# Reshaping an antibody against 4a-hydroxytetrahydrobiopterin dehydratase

The starting design is an antibody Fv that sits against a mostly helical face of 4a-hydroxytetrahydrobiopterin dehydratase from Sediminibacterium.

Target sequence, possibly one domain of the protein: MKCLNADEVIKHMTVLDPSWELHVNAIQRKFVFKDFKNAFSFMSAVAAIAEKLNHHPDWTNNYNTVIIKLNTNDLGCLTELDFIFAREIDILN

Starting design: VH: QVQLQQSGAELMKPGASVKISCKATGYTITSYFLEWVKQRPGHGLEWIGEILPLIGKPHYNEKFKGKATFTADKSSNTAYMQLSSLTSEDSAVYYCARLRGSSSKDGDYWGQGTSVTVSS VL: DIKMTQSPSSMYASLGERVTITCKASQDINNNVNWFQQKPGKSPKTLIYRASNLADGVPSRFSGSGSGQDYSLTISSLEYEDMGIYYCLQGLNEPYTFGSGTKLEIK

Predicted starting complex, target first:
Amino acid sequence: MKCLNADEVIKHMTVLDPSWELHVNAIQRKFVFKDFKNAFSFMSAVAAIAEKLNHHPDWTNNYNTVIIKLNTNDLGCLTELDFIFAREIDILN
Amino acid sequence: QVQLQQSGAELMKPGASVKISCKATGYTITSYFLEWVKQRPGHGLEWIGEILPLIGKPHYNEKFKGKATFTADKSSNTAYMQLSSLTSEDSAVYYCARLRGSSSKDGDYWGQGTSVTVSS
Amino acid sequence: DIKMTQSPSSMYASLGERVTITCKASQDINNNVNWFQQKPGKSPKTLIYRASNLADGVPSRFSGSGSGQDYSLTISSLEYEDMGIYYCLQGLNEPYTFGSGTKLEIK
């Protein structure tokens, strides 16, 4: 797994939903749902993707709001796997 | 332009194995799930499973575990599906497809299909 | 496994008619449904992704709707080129499962 450079990161960001924010070594998106049941159902689907990829998010849930932060902790950077995960999350939402 | 080009039709004997190739052009297969789909006349479409070549981890429909095996070769940008212990029920058209594109910038693509016929 | 019950299995319709094809999932799939068209001798083609989003290059007479367990594909005004078989696919839980298909023929 290889750290992406700035040009590669920018290119990958163009494919994602515009709500994804680029941070120094991570990408992050806030999701707001109708209620807690919908937020938790979304998180359950994201968890299934995380297990499929063997790659897990840093995330929080507060009632109807889920904030998902993706990076590759082992490398301290963004990798292609972070962007694959973001694309899969975009499919769910 | 993205294209998925599959290997040609196969005539097989019962009990044999066959390996179908799916070569991608216009994108690098490592970063996208590649789906395999079976279509028998009168039986519609069945999802066989998928592979993400970057991590090399296949996921199979339980119905096809032990029947299908997925691999990928990153250097040739080609995915493969092997079907083992062929029977007449394996006679079908098999598709590879990239179906996890969900935005206007990440379209879906299907291979042209590979016909496998198993005769006694 | 999530079962996708697609109806009708086949239908005849006239040019210009409004056509509706339905899929019912055995559980809530949160709009994780795609619709495909397959013309004779061709590979399937994606029409609708994520329940209601029109794929690039697909005519605007196609639309998708629904929520929860109940989803529909609508052709607002049928054209000759729309003949073929239509499938839904749920992508929420493995194994991903297709509906049984709807064969659409023109009278």
């Amino acid at each position: 797994m290889k750290c992406l450079n700035a040009d590669e990161v920018i290119k990958h960001m163009t494919v994602l939903d515009p709500s994804w924010e680029l941070h120094v070594n991570a990408i992050q998106r806030k999701f707001v749902f109708k209620d807690f049941k919908n937020a938790f159902s979304f998180m359950s689907a994201v968890a299934a993707i995380a297990e499929k990829l063997n790659h897990h998010p840093d995330w929080t849930n507060n009632y109807n709001t889920v904030i998902i932060k993706l990076n590759t902790n082992d490398l301290g950077c963004l990798t292609e796997l972070d962007f694959i995960f973001a694309r899969e999350i975009d499919i769910l939402n | 332009q993205v294209q998925l080009q599959q290997s040609g039709a196969e005539l097989m004997k019962p009990g044999a194995s066959v390996k179908i190739s799916c070569k991608a052009t216009g994108y690098t297969i490592t970063s996208y799930f590649l789906e395999w789909v079976k279509q028998r006349p009168g039986h519609g479409l069945e999802w066989i499973g998928e592979i993400l070549p970057l991590i090399g981890k296949p996921h199979y429909n339980e119905k096809f575990k032990g029947k299908a095996t997925f691999t990928a070769d990153k250097s040739s940008n080609t995915a493969y599906m092997q079907l083992s212990s062929l029977t007449s029920e394996d006679s079908a058209v098999y598709y590879c497809a990239r179906l996890r594109g969900s935005s206007s910038k990440d379209g879906d693509y299907w291979g042209q299909g590979t016909s496998v016929t198993v005769s006694s | 496994d999530i079962k996708m019950t697609q109806s009708p299995s086949s239908m005849y319709a006239s040019l210009g008619e409004r056509v509706t094809i339905t899929c019912k999932a055995s559980q809530d799939i949160n709009n994780n449904v795609n619709w495909f068209q397959q013309k004779p001798g061709k590979s399937p083609k994606t029409l609708i992704y994520r329940a209601s989003n029109l794929a690039d290059g697909v005519p605007s007479r196609f639309s998708g709707s629904g929520s929860g367990q109940d989803y529909s594909l609508t052709i607002s005004s049928l054209e000759y080129e729309d003949m073929g078989i239509y499938y839904c696919l749920q992508g929420l839980n493995e194994p991903y499962t297709f509906g049984s298909g709807t064969k659409l023929e023109i009278k």

Residues are numbered sequentially along each chain. Nothing here is measured in a laboratory: structures and binding effects alike are computed.

Heavy E50, light E94 and light Y96 converge on target K52. Heavy F33, L52, L54 and I55 cover a largely nonpolar patch that includes target L53, L81 and I84. Heavy R100 and D106 pair with target E88 and R87, while light R50 reaches the target's C-terminus. Each new design is made from, and compared with, the best so far, called the working design.

## Design 1

Q: What happens with E to Y at position 50 in heavy CDR2?

A: Predicted affinity decreases sharply. E50 forms a salt bridge with target K52, and with tyrosine no reliable binding arrangement emerges. Lost charge, added bulk or both may be responsible.

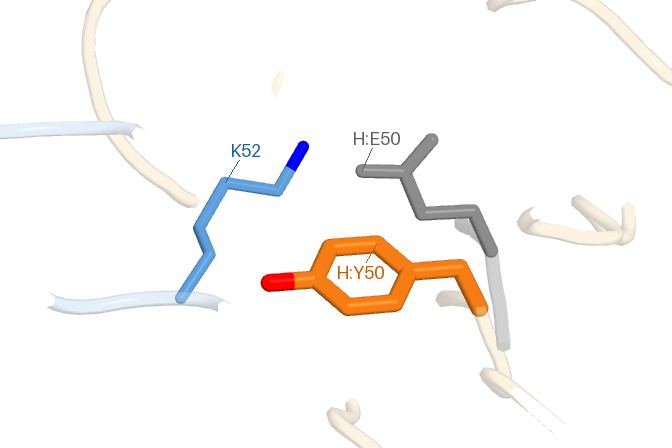
Heavy E to Y at position 50 beside target K52, with the old side chain gray, the new one orange and target residues blue. Here and below, any dashes link polar atoms that lie close in one sampled model; only those that persist from model to model count as bonds in the text.

## Design 2

Q: How does L to Y at position 52 in heavy CDR2 fare?

A: This swap is expected to reduce affinity greatly. Leucine rests against target I84, whereas the tyrosine design cannot be placed with confidence. A larger ring with a polar tip probably fits this nonpolar spot poorly.

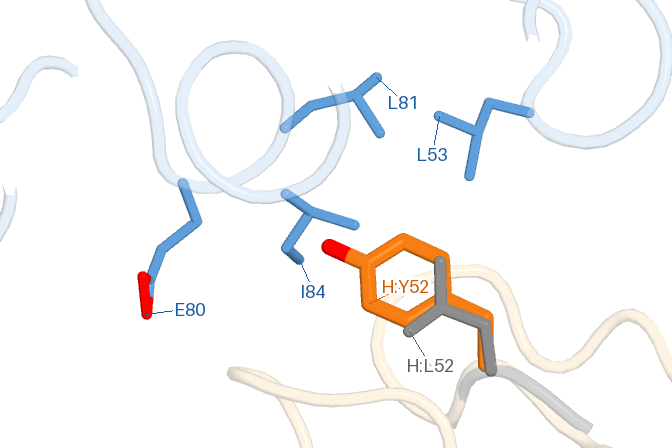
Heavy L to Y at position 52, with target L53, E80, L81 and I84.

## Design 3

Q: What about D to W at position 106 in heavy CDR3?

A: Predicted affinity holds about steady. The salt bridge to target R87 disappears, and tryptophan only grazes target V15. Small contact gains and losses occur elsewhere. The bridge appears dispensable, but the working design keeps D106.

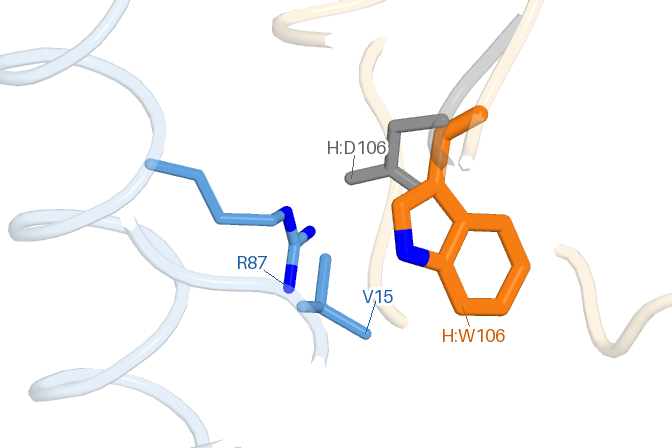
Heavy D to W at position 106, with target V15 and R87.

## Design 4

Q: What does R to F at position 50 in light CDR2 do?

A: It is expected to reduce affinity. Arginine hydrogen-bonds to the backbone of target I91, L92 and N93. Phenylalanine lies against L92 and N93 but has no donor groups, which likely explains the decline. Heavy D106 also loses its salt bridge.

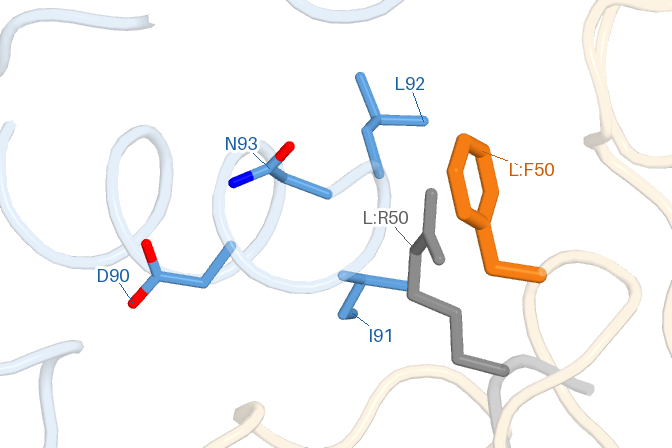
Light R to F at position 50, with target D90, I91, L92 and N93.

## Design 5

Q: What follows from R to S at position 100 in heavy CDR3?

A: Predicted affinity decreases steeply, and the complex becomes uncertain. Although arginine sits near the like charge of target K52, it bridges to target E88 and leans on I91. Serine is uncharged and probably too short to replace either contact.

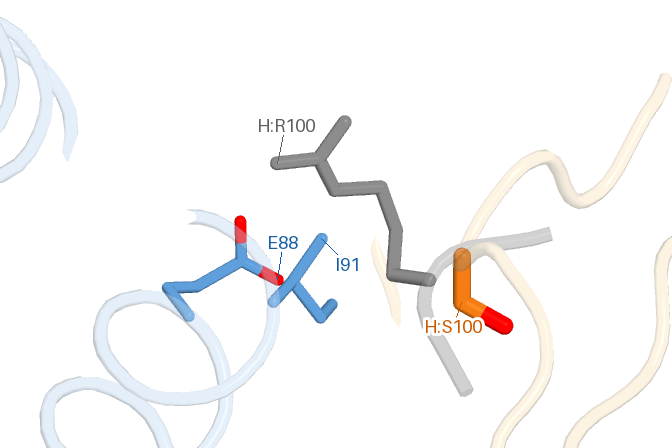
Heavy R to S at position 100, with target E88 and I91.

## Design 6

Q: How does L to D at heavy position 52 compare?

A: A large decrease in affinity is predicted, with no dependable placement. Aspartate puts a charge where leucine meets target I84. Together with the tyrosine result, this suggests a need for a medium-sized hydrophobic side chain.

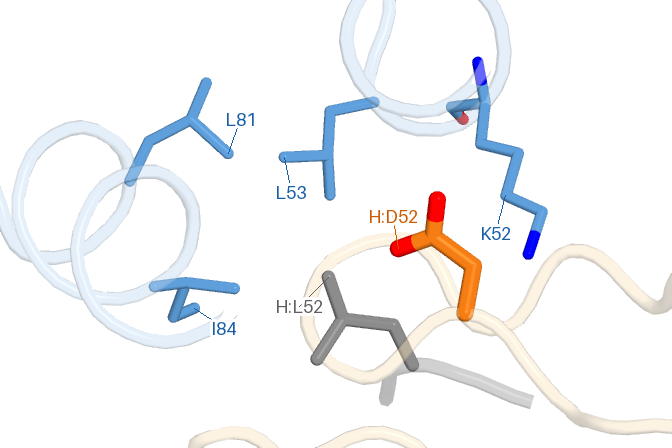
Heavy L to D at position 52, with target K52, L53, L81 and I84.

## Design 7

Q: What comes of three heavy swaps: L to D at position 52, R to H at position 100 and S to T at position 102?

A: They are expected to reduce affinity severely, and no convincing complex forms. Histidine is poorly suited to replace arginine's bridge to target E88, while S102 only skims target R87, D90 and I91. Since D52 alone gives a similar result, the other two cannot be judged.

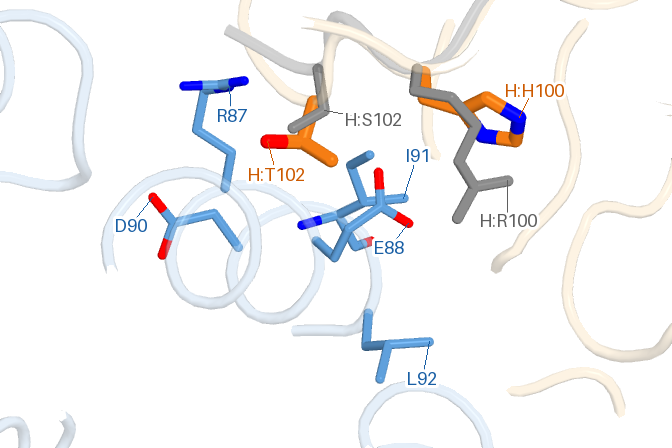
Heavy R to H at position 100 and S to T at position 102, laid onto the earlier design's pose, with target R87, E88, D90, I91 and L92.

## Design 8

Q: What about heavy F to E at position 33, I to V at position 55 and D to E at position 106?

A: Predicted affinity decreases drastically, leaving the arrangement unresolved. F33, in CDR1, lies against target K52, L53 and E88, and I55 touches L53. Replacing the ring with an acid near E88 is a plausible cause, but shortening residue 55 or lengthening the partner of target R87 could contribute.

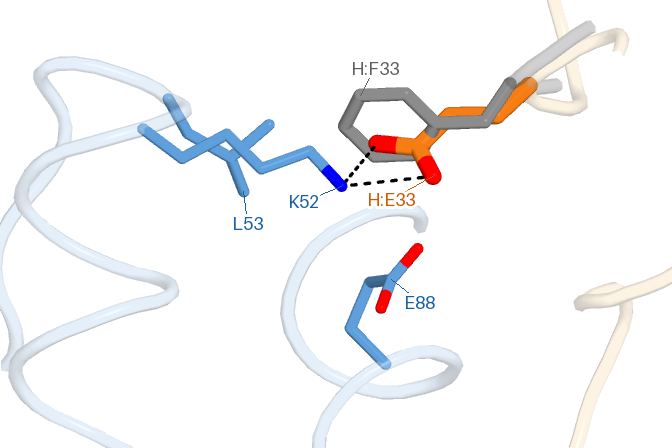
Heavy F to E at position 33, with target K52, L53 and E88.

## Design 9

Q: What is the effect of L to K at position 54 in heavy CDR2?

A: The swap is expected to reduce affinity substantially. Leucine nestles against target M1, E80 and L81, and the lysine design finds no trustworthy fit. Despite the nearby acid, this spot seems to prefer a nonpolar group.

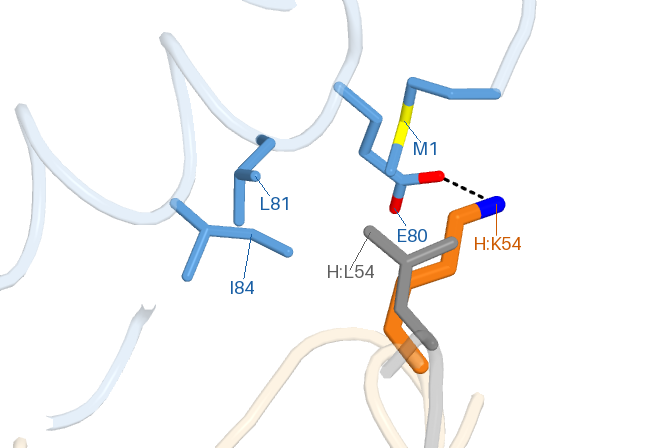
Heavy L to K at position 54, with target M1, E80, L81 and I84.

## Design 10

Q: How does R to N at light position 50 fare?

A: Predicted affinity decreases. Asparagine keeps the backbone hydrogen bond to target I91 but loses those to L92 and N93, and heavy R100 slips off I91. A short neutral amide apparently cannot match arginine's reach and charge.

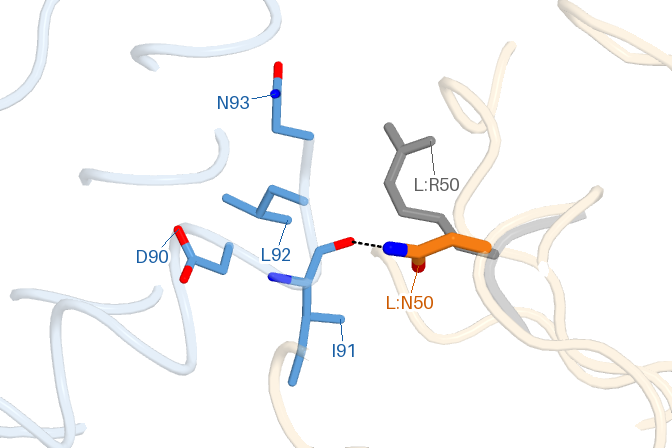
Light R to N at position 50, with target D90, I91, L92 and N93.

## Design 11

Q: What happens with heavy S to N at position 31, Y to H at position 32 and L to F at position 54?

A: Little change in affinity is predicted. In CDR1, N31 preserves the hydrogen bonds to target E80 and R87, and H32 still lies against R87. F54 stays on target E80 and L81, trading M1 for I84. Each largely fills its predecessor's role, and none is carried forward.

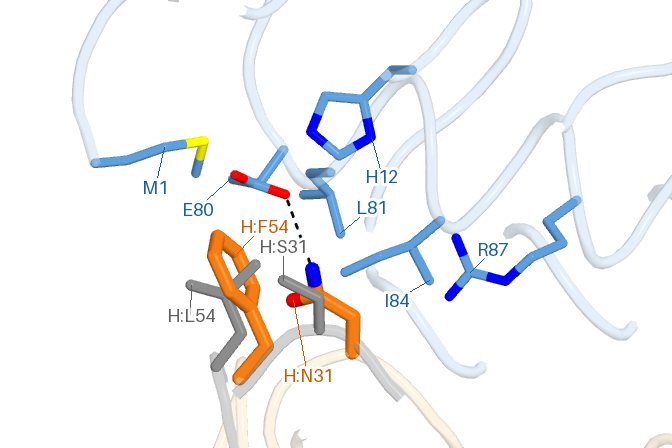
Heavy L to F at position 54 and S to N at position 31, with target M1, H12, E80, L81, I84 and R87.

## Design 12

Q: What results from heavy S to N at position 103, with light N to Y at position 30 and R to Q at position 50?

A: The combination is expected to reduce affinity. Light Y30 gains a hydrogen bond to target S41, while heavy N103 loses a faint contact with target V15 and heavy D106 loses its bridge. Light Q50 bonds only to target I91. Losing arginine again is the likeliest cause, though it is not isolated here.

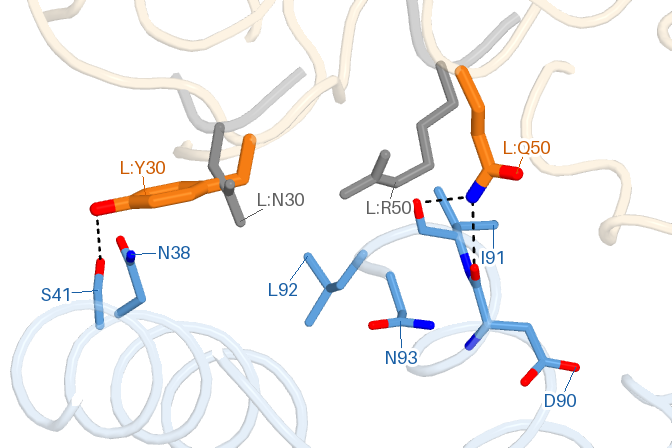
Light R to Q at position 50 and N to Y at position 30, with target N38, S41, D90, I91, L92 and N93.

## Design 13

Q: What does N to L at position 32 in light CDR1 do?

A: Predicted affinity increases. Asparagine hardly reaches target I91 and L92, whereas leucine settles against both, and heavy L54 gains target I84. The hydrophobic match seems to outweigh two backbone hydrogen bonds lost by light R50. This becomes the working design.

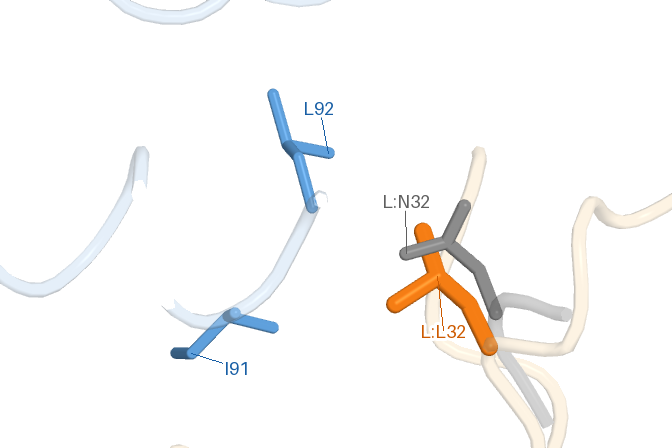
Light N to L at position 32, with target I91 and L92.

## Design 14

Q: What about G to Q at position 101 in heavy CDR3?

A: This swap is expected to enhance affinity, and it is kept. Like glycine, glutamine only brushes target I91, so its own contacts do not explain the gain. It may reshape the loop: heavy S102 now meets target R87, while heavy S103 and light R50 bond to the backbone of target V15 and D90, respectively.

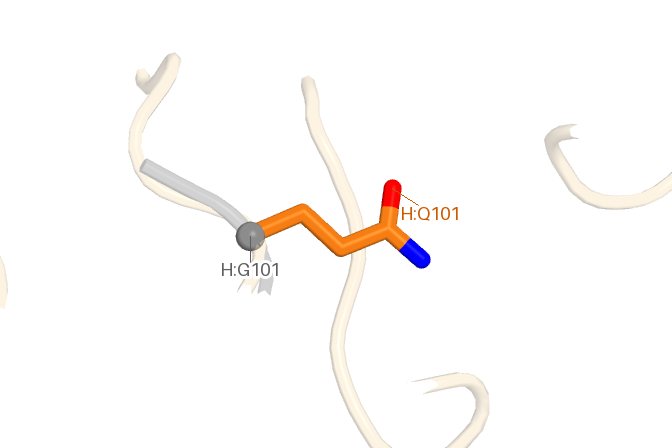
Heavy G to Q at position 101, with no target residue close enough to be drawn.

## Design 15

Q: What comes of heavy E to D at position 50 and D to T at position 108, with light E to D at position 94?

A: Predicted affinity increases, and all three enter the working design. Both shortened acids keep their salt bridges to target K52, and light D94, in CDR3, now also presses against it. Heavy position 108 makes no lasting target contact either way. Heavy S102 shifts from target R87 and I91 to D90, and heavy S103 loses its bond. A snugger fit around K52 is plausible, but no single swap can be credited.

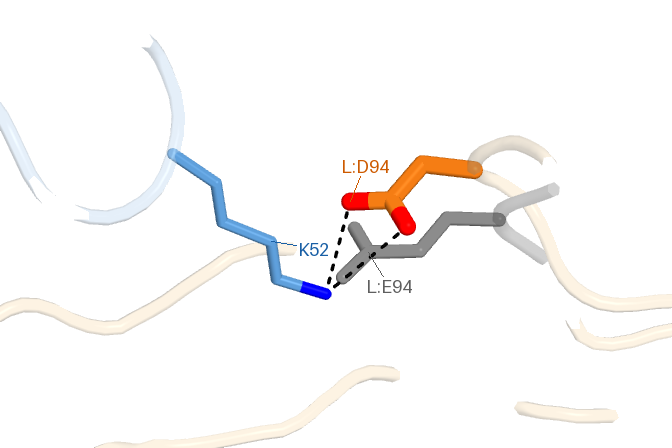
Light E to D at position 94, with target K52.

## Design 16

Q: How does S to W at position 102 in heavy CDR3 fare?

A: Predicted affinity decreases sharply. Serine rests on target D90, while tryptophan spreads across target R87, E88 and I91. Meanwhile, heavy Y32 leaves R87, and heavy K105 and light R50 lose backbone bonds to target T14 and D90. The bulky ring probably displaces its neighbors.

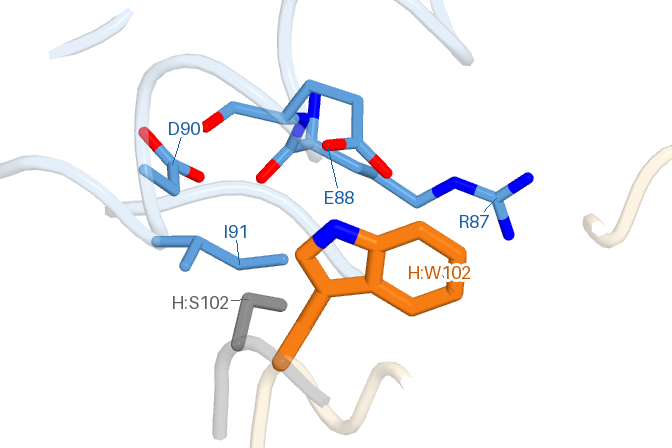
Heavy S to W at position 102, with target R87, E88, D90 and I91.

## Design 17

Q: What happens with S to A at heavy position 102?

A: Predicted affinity is essentially unchanged. Alanine keeps the contact with target D90 and adds I91, suggesting that small size matters more than the hydroxyl. The working design retains serine.

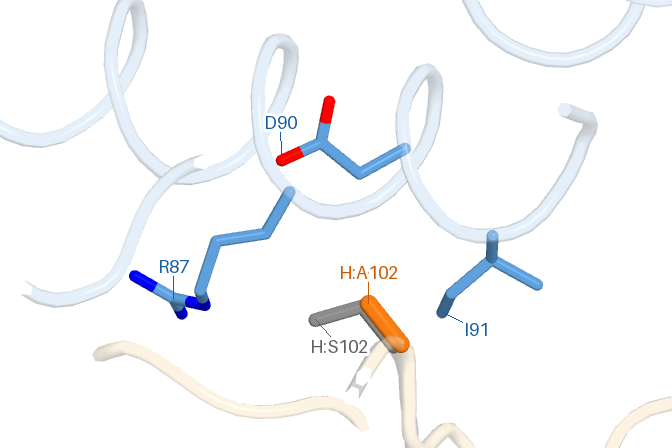
Heavy S to A at position 102, with target R87, D90 and I91.

## What this target wants

Design 15 is the best overall, with a confidently modeled interface and much higher predicted affinity than the start. It carries heavy D50, Q101 and T108 and light L32 and D94.

Final design: VH: QVQLQQSGAELMKPGASVKISCKATGYTITSYFLEWVKQRPGHGLEWIGDILPLIGKPHYNEKFKGKATFTADKSSNTAYMQLSSLTSEDSAVYYCARLRQSSSKDGTYWGQGTSVTVSS VL: DIKMTQSPSSMYASLGERVTITCKASQDINNLVNWFQQKPGKSPKTLIYRASNLADGVPSRFSGSGSGQDYSLTISSLEYEDMGIYYCLQGLNDPYTFGSGTKLEIK

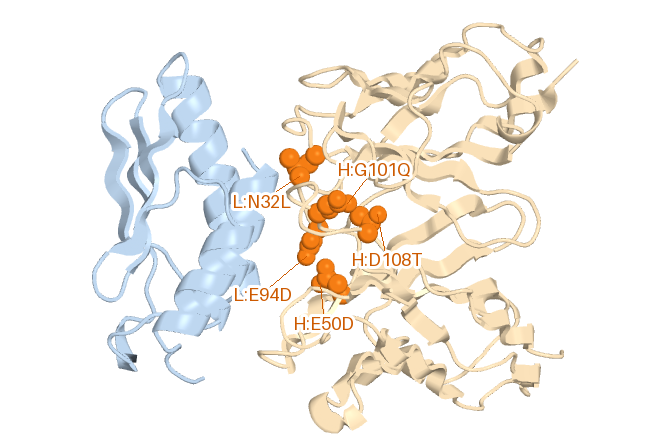
The final complex, with the target pale blue, the binder pale orange and side chains that differ from the start as orange spheres.

The predictions favor acids around target K52, at heavy 50 and light 94, with aspartate at both in the best design. They favor arginine at heavy 100 for target E88, and at light 50 for the C-terminal backbone. Nonpolar surfaces call for nonpolar partners: leucine at light 32 against target I91 and L92, leucine at heavy 52 against target I84, leucine or perhaps phenylalanine at heavy 54, and probably the ring of heavy F33. In heavy CDR3, glutamine is preferred to glycine at 101, position 102 suits a small residue, and the acid at 106 appears optional.

The predictions argue against charges at heavy 52 or 54, large rings at heavy 50, 52 or 102, and giving up either arginine.